The target is the ribonuclease VapC from Actinomycetota, with the sequence: MTTAAQTRPVLVDTNVASYMLVRSGEQRALWSEHLLGRVLVIAVQTRVELLALPLTNNWGERKANRLVETLEGLPVVPVDVEVQQRYVALSAWGRRTGHAIGQPAQVADRWIAATALAHDLELATQDGHFDGIPDLKRLPAV

The starting binder is a nanobody, numbered sequentially along its chain: QVQLQESGGGLVQPGGSLRLSCAASGTTLSRNSNGWYRQAPGKERELVASIFPGNVTNYAESVEGRFTISRDNVKNTLYLQMNSLKPEDTAMYYCRDRYTGSWGQGTQVTVSS

This is the structural model for those sequences.
């Protein structure tokens, strides 16, 4: 068992967070093992997307309340001035280079990438939209 | 108005320790993300350590295991404990309140024989 002082936080994207917190099955087991012992954090964007699930899927009150309670224990990385600056830079860079992260449809992923970059956090994701972004640290794939 | 005042820098031998302080007024550090940054001569300012609400901390790879960021909510003060100092840690060190974007004026750390 490693000491808590040596555990670097990992930013999980919305899909990975969903696998670990909402869904079940093989993906949940794989990500739970892969992230064992790590402190998990999420972006504001991910928190909002997860909080929307009970409303968009008409969940019962008990299931919805359970998710809210779980999310209250999950640290959220705020949108501070450096996250904002990184978002702006990613938007410009993506448009200039044609990278997917600069596309209008990728606003959610752009906020998540900006959050990781602003705090130099490893990002746990399976989404290829994050590939090739300069300085973005990826947790090794499962 | 937000004011940040760093202190605790100085000259130290390799392997030594220093503790930097950043006293804040006009902002509440515990409610925001805060960071310590450094700028060595000829280099860009880089993030060294960050702390955000919930006391989650993260560190640059070059200082992991050697530096510890912390915050005293009563004194509204951000700290950086620096152990096992190396010559490459020589830099001007700055604290930043990341909600307002405010910087301190910096404190010099010099690690040399």
């Amino acid at each position: 068992m490693t000491t808590a002082a040596q555990t670097r936080p990992v930013l999980v994207d919305t899909n990975v967070a969903s696998y670990m917190l909402v869904r079940s099955g093989e993906q949940r087991a794989l990500w739970s093992e892969h992230l064992l012992g790590r402190v998990l954090v999420i972006a504001v964007q991910t928190r909002v997307e997860l909080l929307a699930l009970p409303l968009t899927n008409n969940w019962g009150e008990r299931k919805a309340n359970r998710l809210v309670e779980t999310l209250e224990g999950l640290p959220v990385v705020p949108v501070d001035v450096e996250v904002q600056q990184r978002y702006v830079a990613l938007s410009a860079w993506g448009r200039r280079t044609g990278h997917a992260i600069g596309q209008p449809a990728q606003v959610a992923d752009r906020w998540i990438a900006a959050t990781a970059l602003a705090h130099d956090l490893e990002l746990a994701t399976q989404d290829g939209h994050f590939d090739g972004i300069p300085d973005l640290k990826r947790l090794p794939a499962v | 108005q937000v004011q940040l005042q760093e202190s605790g820098g100085g000259l130290v031998q390799p392997g030594g320790s220093l503790r930097l302080s950043c006293a804040a007024s006009g902002t509440t550090l515990s409610r925001n993300s805060n960071g310590w940054y450094r700028q060595a001569p000829g280099k860009e300012r880089e993030l060294v350590a960050s702390i955000f609400p919930g006391n989650v901390t993260n560190y640059a790879e070059s200082v992991e295991g050697r530096f510890t960021i912390s915050r005293d909510n009563v004194k509204n003060t951000l700290y950086l404990q620096m152990n096992s100092l190396k010559p490459e840690d020589t830099a001007m060190y700055y604290c930043r309140d990341r909600y307002t974007g405010s910087w301190g004026q910096g404190t010099q750390v010099t690690v040399s024989s």

All structures and binding outcomes described here are computational predictions, and none has been measured.

Round 1 tests R98Y in the binder's CDR3. Arg98 lies against target Asp80, Glu82 and His119, forms a salt bridge with Asp80, and hydrogen-bonds to His119 and the Ala118 backbone, while its own backbone pairs with that of target Val81. The mutation is predicted to impair binding. The variant cannot be placed reliably, but tyrosine lacks the positive charge that probably suits this acidic patch.

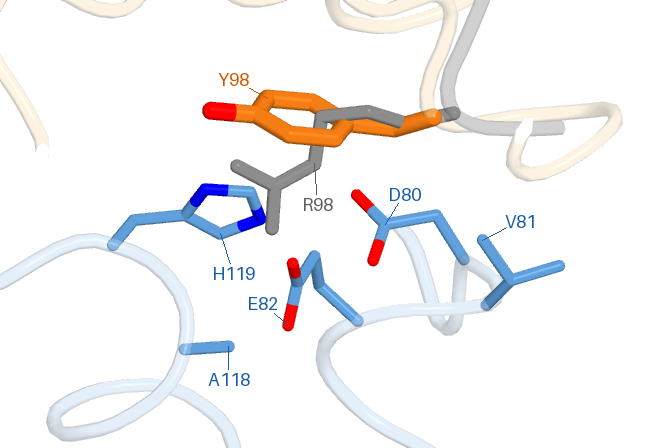
R98Y is shown near Asp80, Val81, Glu82, Ala118 and His119, with the old side chain gray, the new one orange and target residues blue. Here and below, any dashes link polar atoms that lie close in one sampled model; only those that persist from model to model count as bonds in the text.

Round 2 makes R98S, replacing the same arginine and its links to target Asp80, Ala118 and His119. This variant is a much poorer predicted binder than the parent sequence, and its binding geometry is uncertain. Serine can form hydrogen bonds, but it is uncharged and presumably too short to reach arginine's partners.

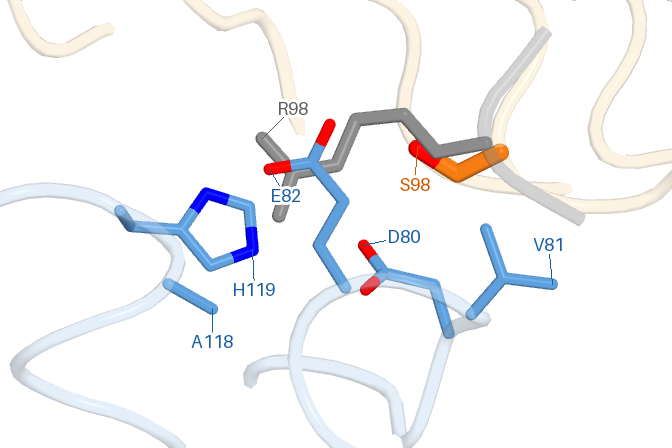
R98S is laid onto the parent's pose beside target Asp80, Glu82, Ala118 and His119.

In round 3, S50T/T100D alters CDR2 Ser50, which hydrogen-bonds to target His119, and CDR3 Thr100, which grazes target Val81. Predicted binding is essentially unchanged, and the parent sequence is kept. Both new residues make only marginal contact. His119 loses its hydrogen bonds to binder positions 50 and 98, while binder Val56 gains contact with target Val39, which may offset the loss.

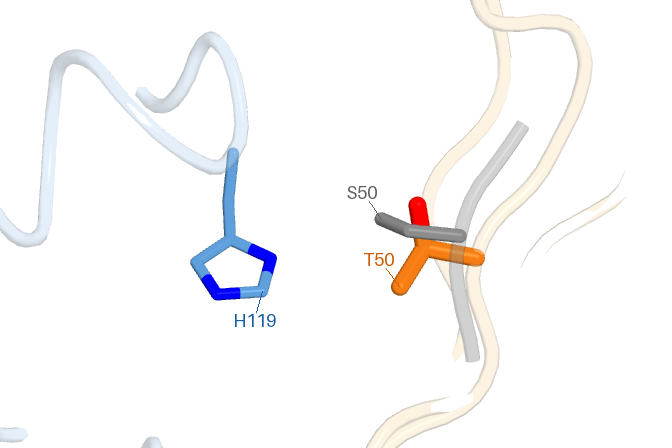
S50T is shown with target His119.

Round 4 introduces V56M in CDR2, where valine rests against target Pro9 and Pro75. By the model, the variant is less likely to bind. No dependable arrangement emerges, although a compact, branched side chain plausibly fits these proline rings better than a long, flexible one.

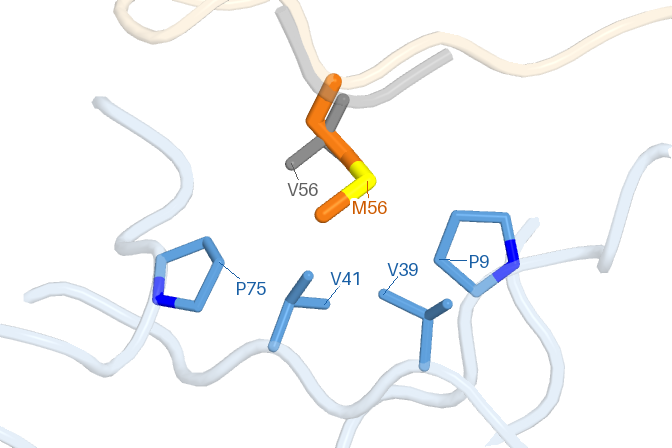
V56M is shown among target Pro9, Val39, Val41 and Pro75.

Round 5 moves to CDR1 with S33Y, at a serine in light contact with target Pro78, Asp80 and His119. The mutation is computed to be strongly unfavorable, and the new contacts cannot be assigned. Even a lightly engaged residue can occupy a confined space, and there may be no room here for an aromatic ring.

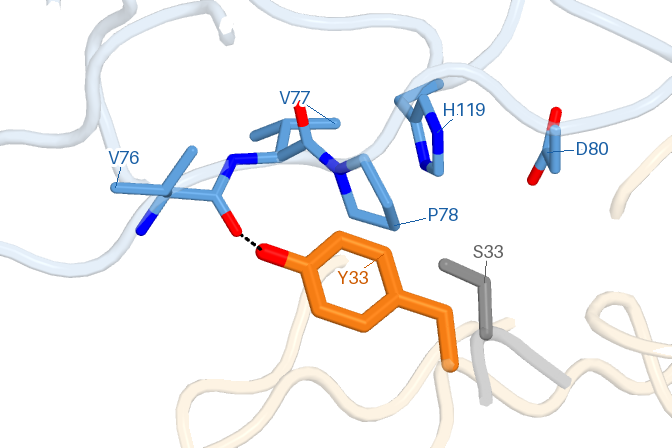
S33Y is shown near target Val76, Val77, Pro78, Asp80 and His119.

In round 6, F52D replaces a CDR2 phenylalanine that lies against target Val77 and His119. The result is far less likely to bind, by the model, and has no well-defined pose. Aspartate probably gives up hydrophobic contact and puts a charge where shedding water is costly.

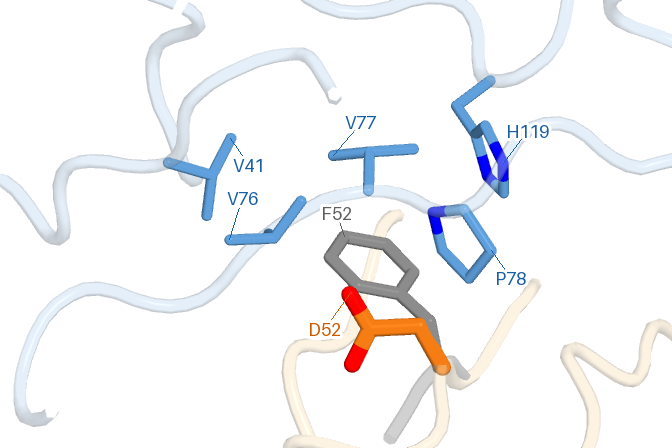
F52D is laid onto the parent's pose near target Val41, Val77, Pro78 and His119.

Round 7 combines V56R/N58L in CDR2. Val56 contacts target Pro9 and Pro75, while Asn58 contacts target Pro9 and Leu121 and hydrogen-bonds to the backbone of His119 and Asp120. The pair is predicted to impair binding severely, leaving the complex poorly defined. Leucine's side chain cannot make those hydrogen bonds, and arginine brings charge to a nonpolar patch, so either or both could be responsible.

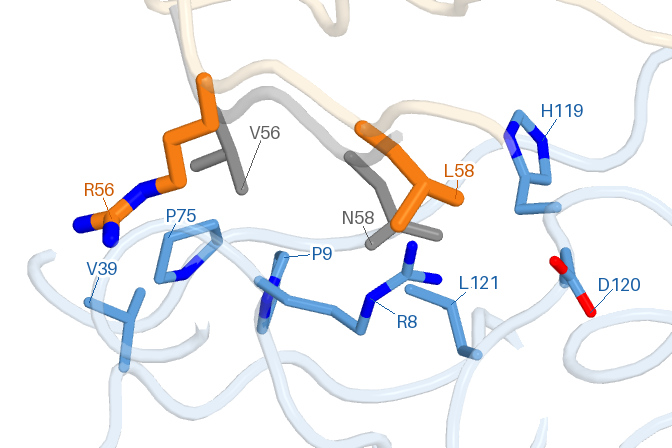
V56R/N58L is shown with target Pro9, Pro75, His119, Asp120 and Leu121.

Round 8 tests S50K, exchanging the serine that hydrogen-bonds to target His119. The variant is a far poorer predicted binder and cannot be positioned with confidence. Since threonine is tolerated in round 3 without that bond, the likelier difficulty is accommodating lysine's charged side chain.

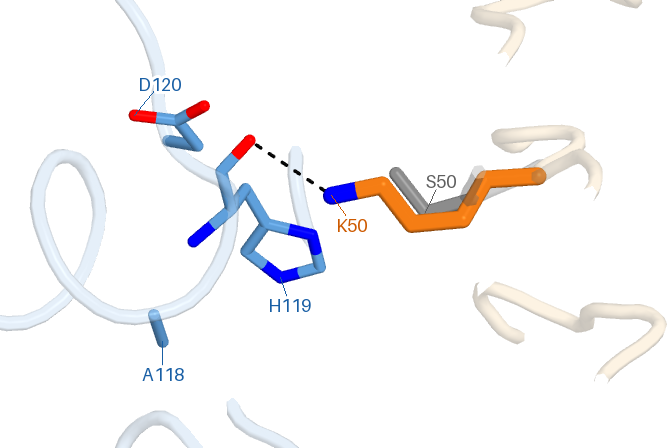
S50K is shown beside target Ala118, His119 and Asp120.

In round 9, Y59F removes the hydroxyl from a CDR2 tyrosine that only brushes target Arg8. The mutation is computed to be neutral and is not retained. Phe59 hydrogen-bonds to Arg8 through its backbone, and the hydroxyl appears to contribute little in this parent sequence.

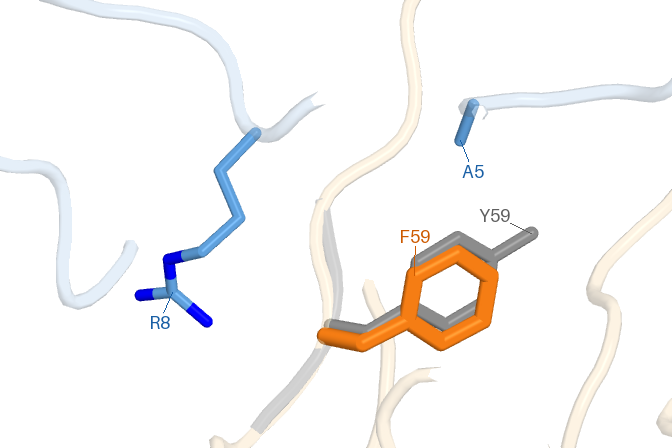
Y59F is shown near target Ala5 and Arg8.

Round 10 makes G101V at a CDR3 glycine in glancing contact with target Val81. This is computed to be unfavorable, and no reliable pose results. So slight a contact does not explain the outcome, though the loop may need glycine's small size or backbone freedom.

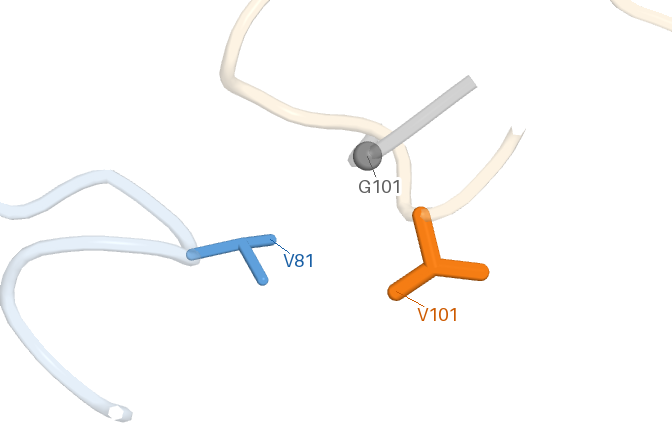
G101V is shown with target Val81.

Round 11, S50Y/R98M, changes both the serine bonded to target His119 and the arginine spanning target Asp80, Glu82 and His119. By the model, the variant is about as likely to bind as the parent sequence, which stays in place. Tyr50 lies against His119 and hydrogen-bonds to its backbone. Met98 keeps contact with Asp80 and Glu82 and the backbone bond to target Val81, but lacks arginine's polar side-chain interactions, and binder Arg96 loses its packing against Glu82. Tyrosine may compensate for these losses, although neither mutation is tested alone. Its accommodation also suggests that lysine's difficulty at position 50 is charge more than size.

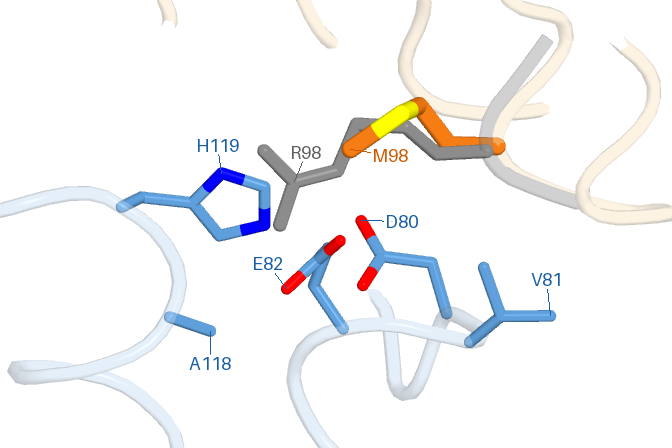
R98M is shown with target Asp80, Val81, Glu82, Ala118 and His119.

Round 12 tests F52I, replacing the aromatic ring that contacts target Val77 and His119. The variant is a much better predicted binder and becomes the parent sequence. Ile52 sits against Val77 and Pro78 of the target. Binder Ser33 now presses against target Asp80, and binder Val56 against target Val39 and Val41, while binder Arg96 gives up its packing on target Glu82 but keeps the salt bridge. A smaller, branched hydrophobic residue probably preserves nonpolar contact while letting the neighboring side chains settle closer.

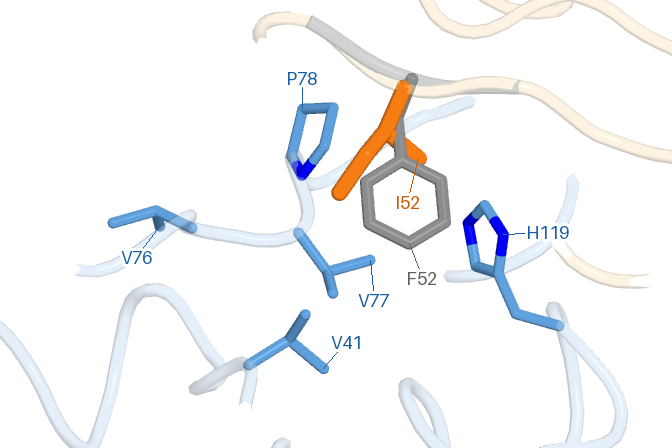
F52I is shown among target Val41, Val76, Val77, Pro78 and His119.

In round 13, R98G removes a side chain that now forms salt bridges with both target Asp80 and Glu82, besides its bonds to Ala118 and His119. Relative to the new parent sequence, the mutation is predicted to impair binding. Gly98 retains only the backbone bond to target Val81. Binder Ser33 and Tyr37 also lose their hydrogen bonds to Asp80 and Glu82, respectively, although binder Leu47 gains contact with His119. Arginine thus seems to support the surrounding polar network.

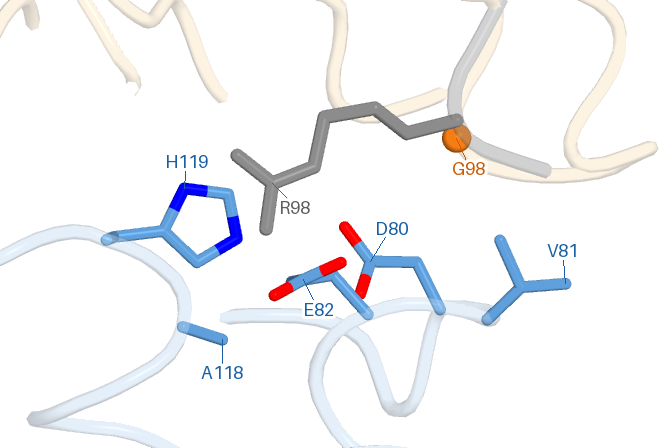
R98G is shown near target Asp80, Val81, Glu82, Ala118 and His119.

Round 14 introduces R96S at the other CDR3 arginine, which is salt-bridged to target Glu82. By the model, the variant is much less likely to bind. Ser96 has no persistent contact with the target. Binder Tyr37 loses its hydrogen bond to Glu82, and binder Ser33 and Ile52 lose their packing against target Asp80 and Pro78, respectively. The salt bridge probably helps hold a wider area in register.

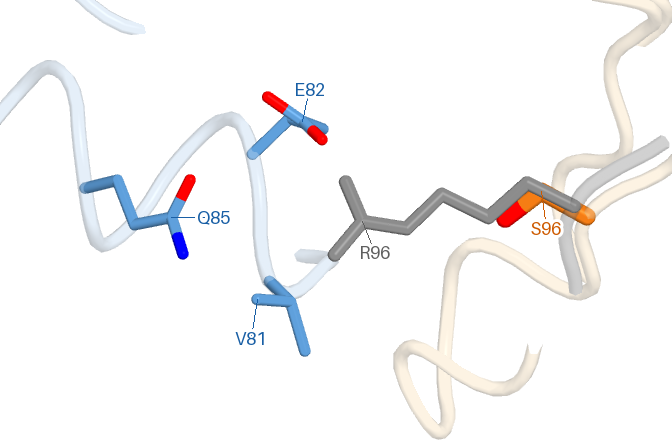
R96S is shown with target Val81, Glu82 and Gln85.

Round 15 makes I52P at the isoleucine resting on target Val77 and Pro78. The change is computed to be highly unfavorable, and the binder's placement becomes uncertain. Although nonpolar, proline has less reach and constrains the backbone, so it may distort CDR2 or leave the patch uncovered.

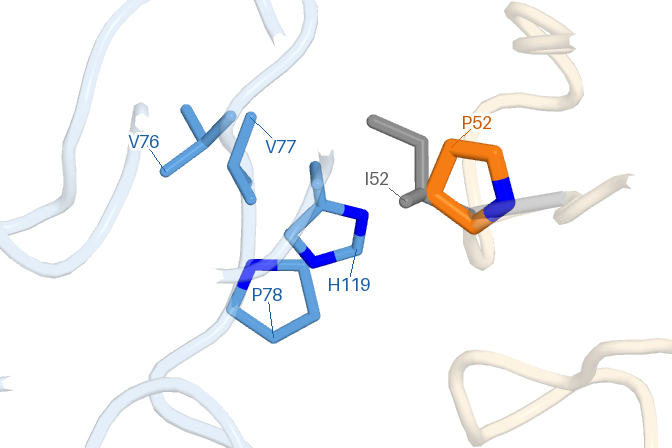
I52P is laid onto the parent's pose near target Val76, Val77, Pro78 and His119.

In round 16, T57S/Y99N alters two peripheral residues: CDR2 Thr57 skims target Pro9, and CDR3 Tyr99 skims target Asp80 and Val81. Together they are predicted to improve binding, and both join F52I in the parent sequence. Ser57 and Asn99 make the same faint contacts as before. In the binder's framework, Leu47 gains contact with target His119, and Gly65 loses a backbone hydrogen bond to target Gln6. These shifts do not clearly explain the gain, which cannot be assigned to either mutation alone.

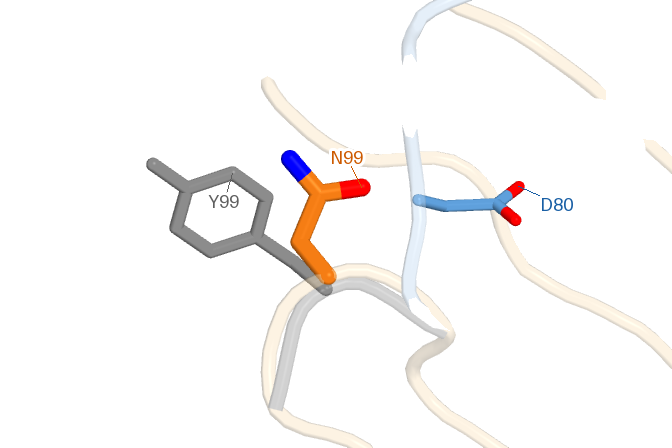
Y99N is shown beside target Asp80.

Round 17 tests Y59T. In the current parent sequence, Tyr59 lies against and hydrogen-bonds to target Gln6, and its backbone bonds to target Arg8. The variant is a better predicted binder and is carried forward. Thr59 keeps only the backbone bond to Arg8, so the contacts do not account for the improvement. Threonine's preference for extended backbone conformations is one possible contribution.

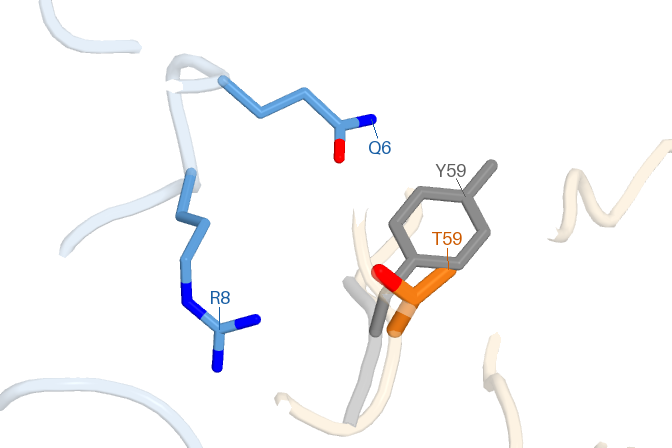
Y59T is shown with target Gln6 and Arg8.

The best design overall carries F52I/T57S/Y59T/Y99N, has a confidently modelled interface, and is a far better predicted binder than the starting nanobody. Its sequence is: QVQLQESGGGLVQPGGSLRLSCAASGTTLSRNSNGWYRQAPGKERELVASIIPGNVSNTAESVEGRFTISRDNVKNTLYLQMNSLKPEDTAMYYCRDRNTGSWGQGTQVTVSS

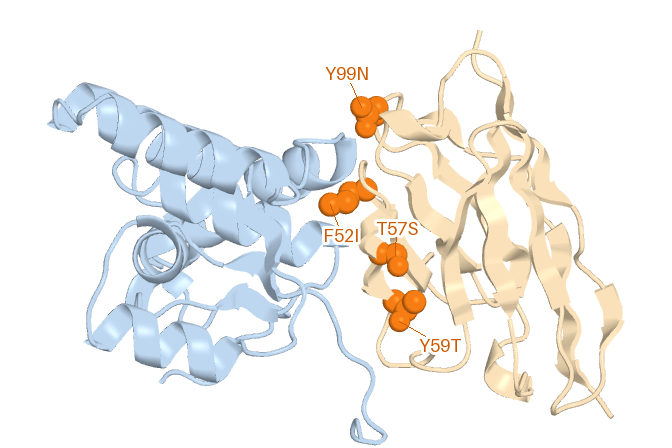
The final complex is shown with the target pale blue, the binder pale orange and the side chains of F52I/T57S/Y59T/Y99N as orange spheres.

Against this target, the predictions favor positive charge facing the acidic Asp80 and Glu82. Binder Arg96 and Arg98 supply it, supported by hydrogen bonds from Ser33 and Tyr37. They also favor compact, branched hydrophobic residues in CDR2, with Ile52 against target Val77 and Pro78, and Val56 against target Pro9, Val39 and Pro75. Binder Ser50 and Asn58 provide neutral hydrogen-bonding groups around target His119 and Asp120. Further modelled contacts, untested by mutation, come from binder Leu47 and Pro53, and from salt bridges joining binder Glu61 and Glu64 to target Lys137 and Arg8, respectively. At the binder's periphery, smaller polar residues are favored: Thr59, and Ser57 together with Asn99.

The predictions disfavor losing either CDR3 arginine, with Met98 alongside Tyr50 the only tolerated replacement among those tried. They also argue against aspartate or proline at binder position 52, lysine at 50, tyrosine at 33, valine at 101, methionine at 56, and the combination of Arg56 with Leu58.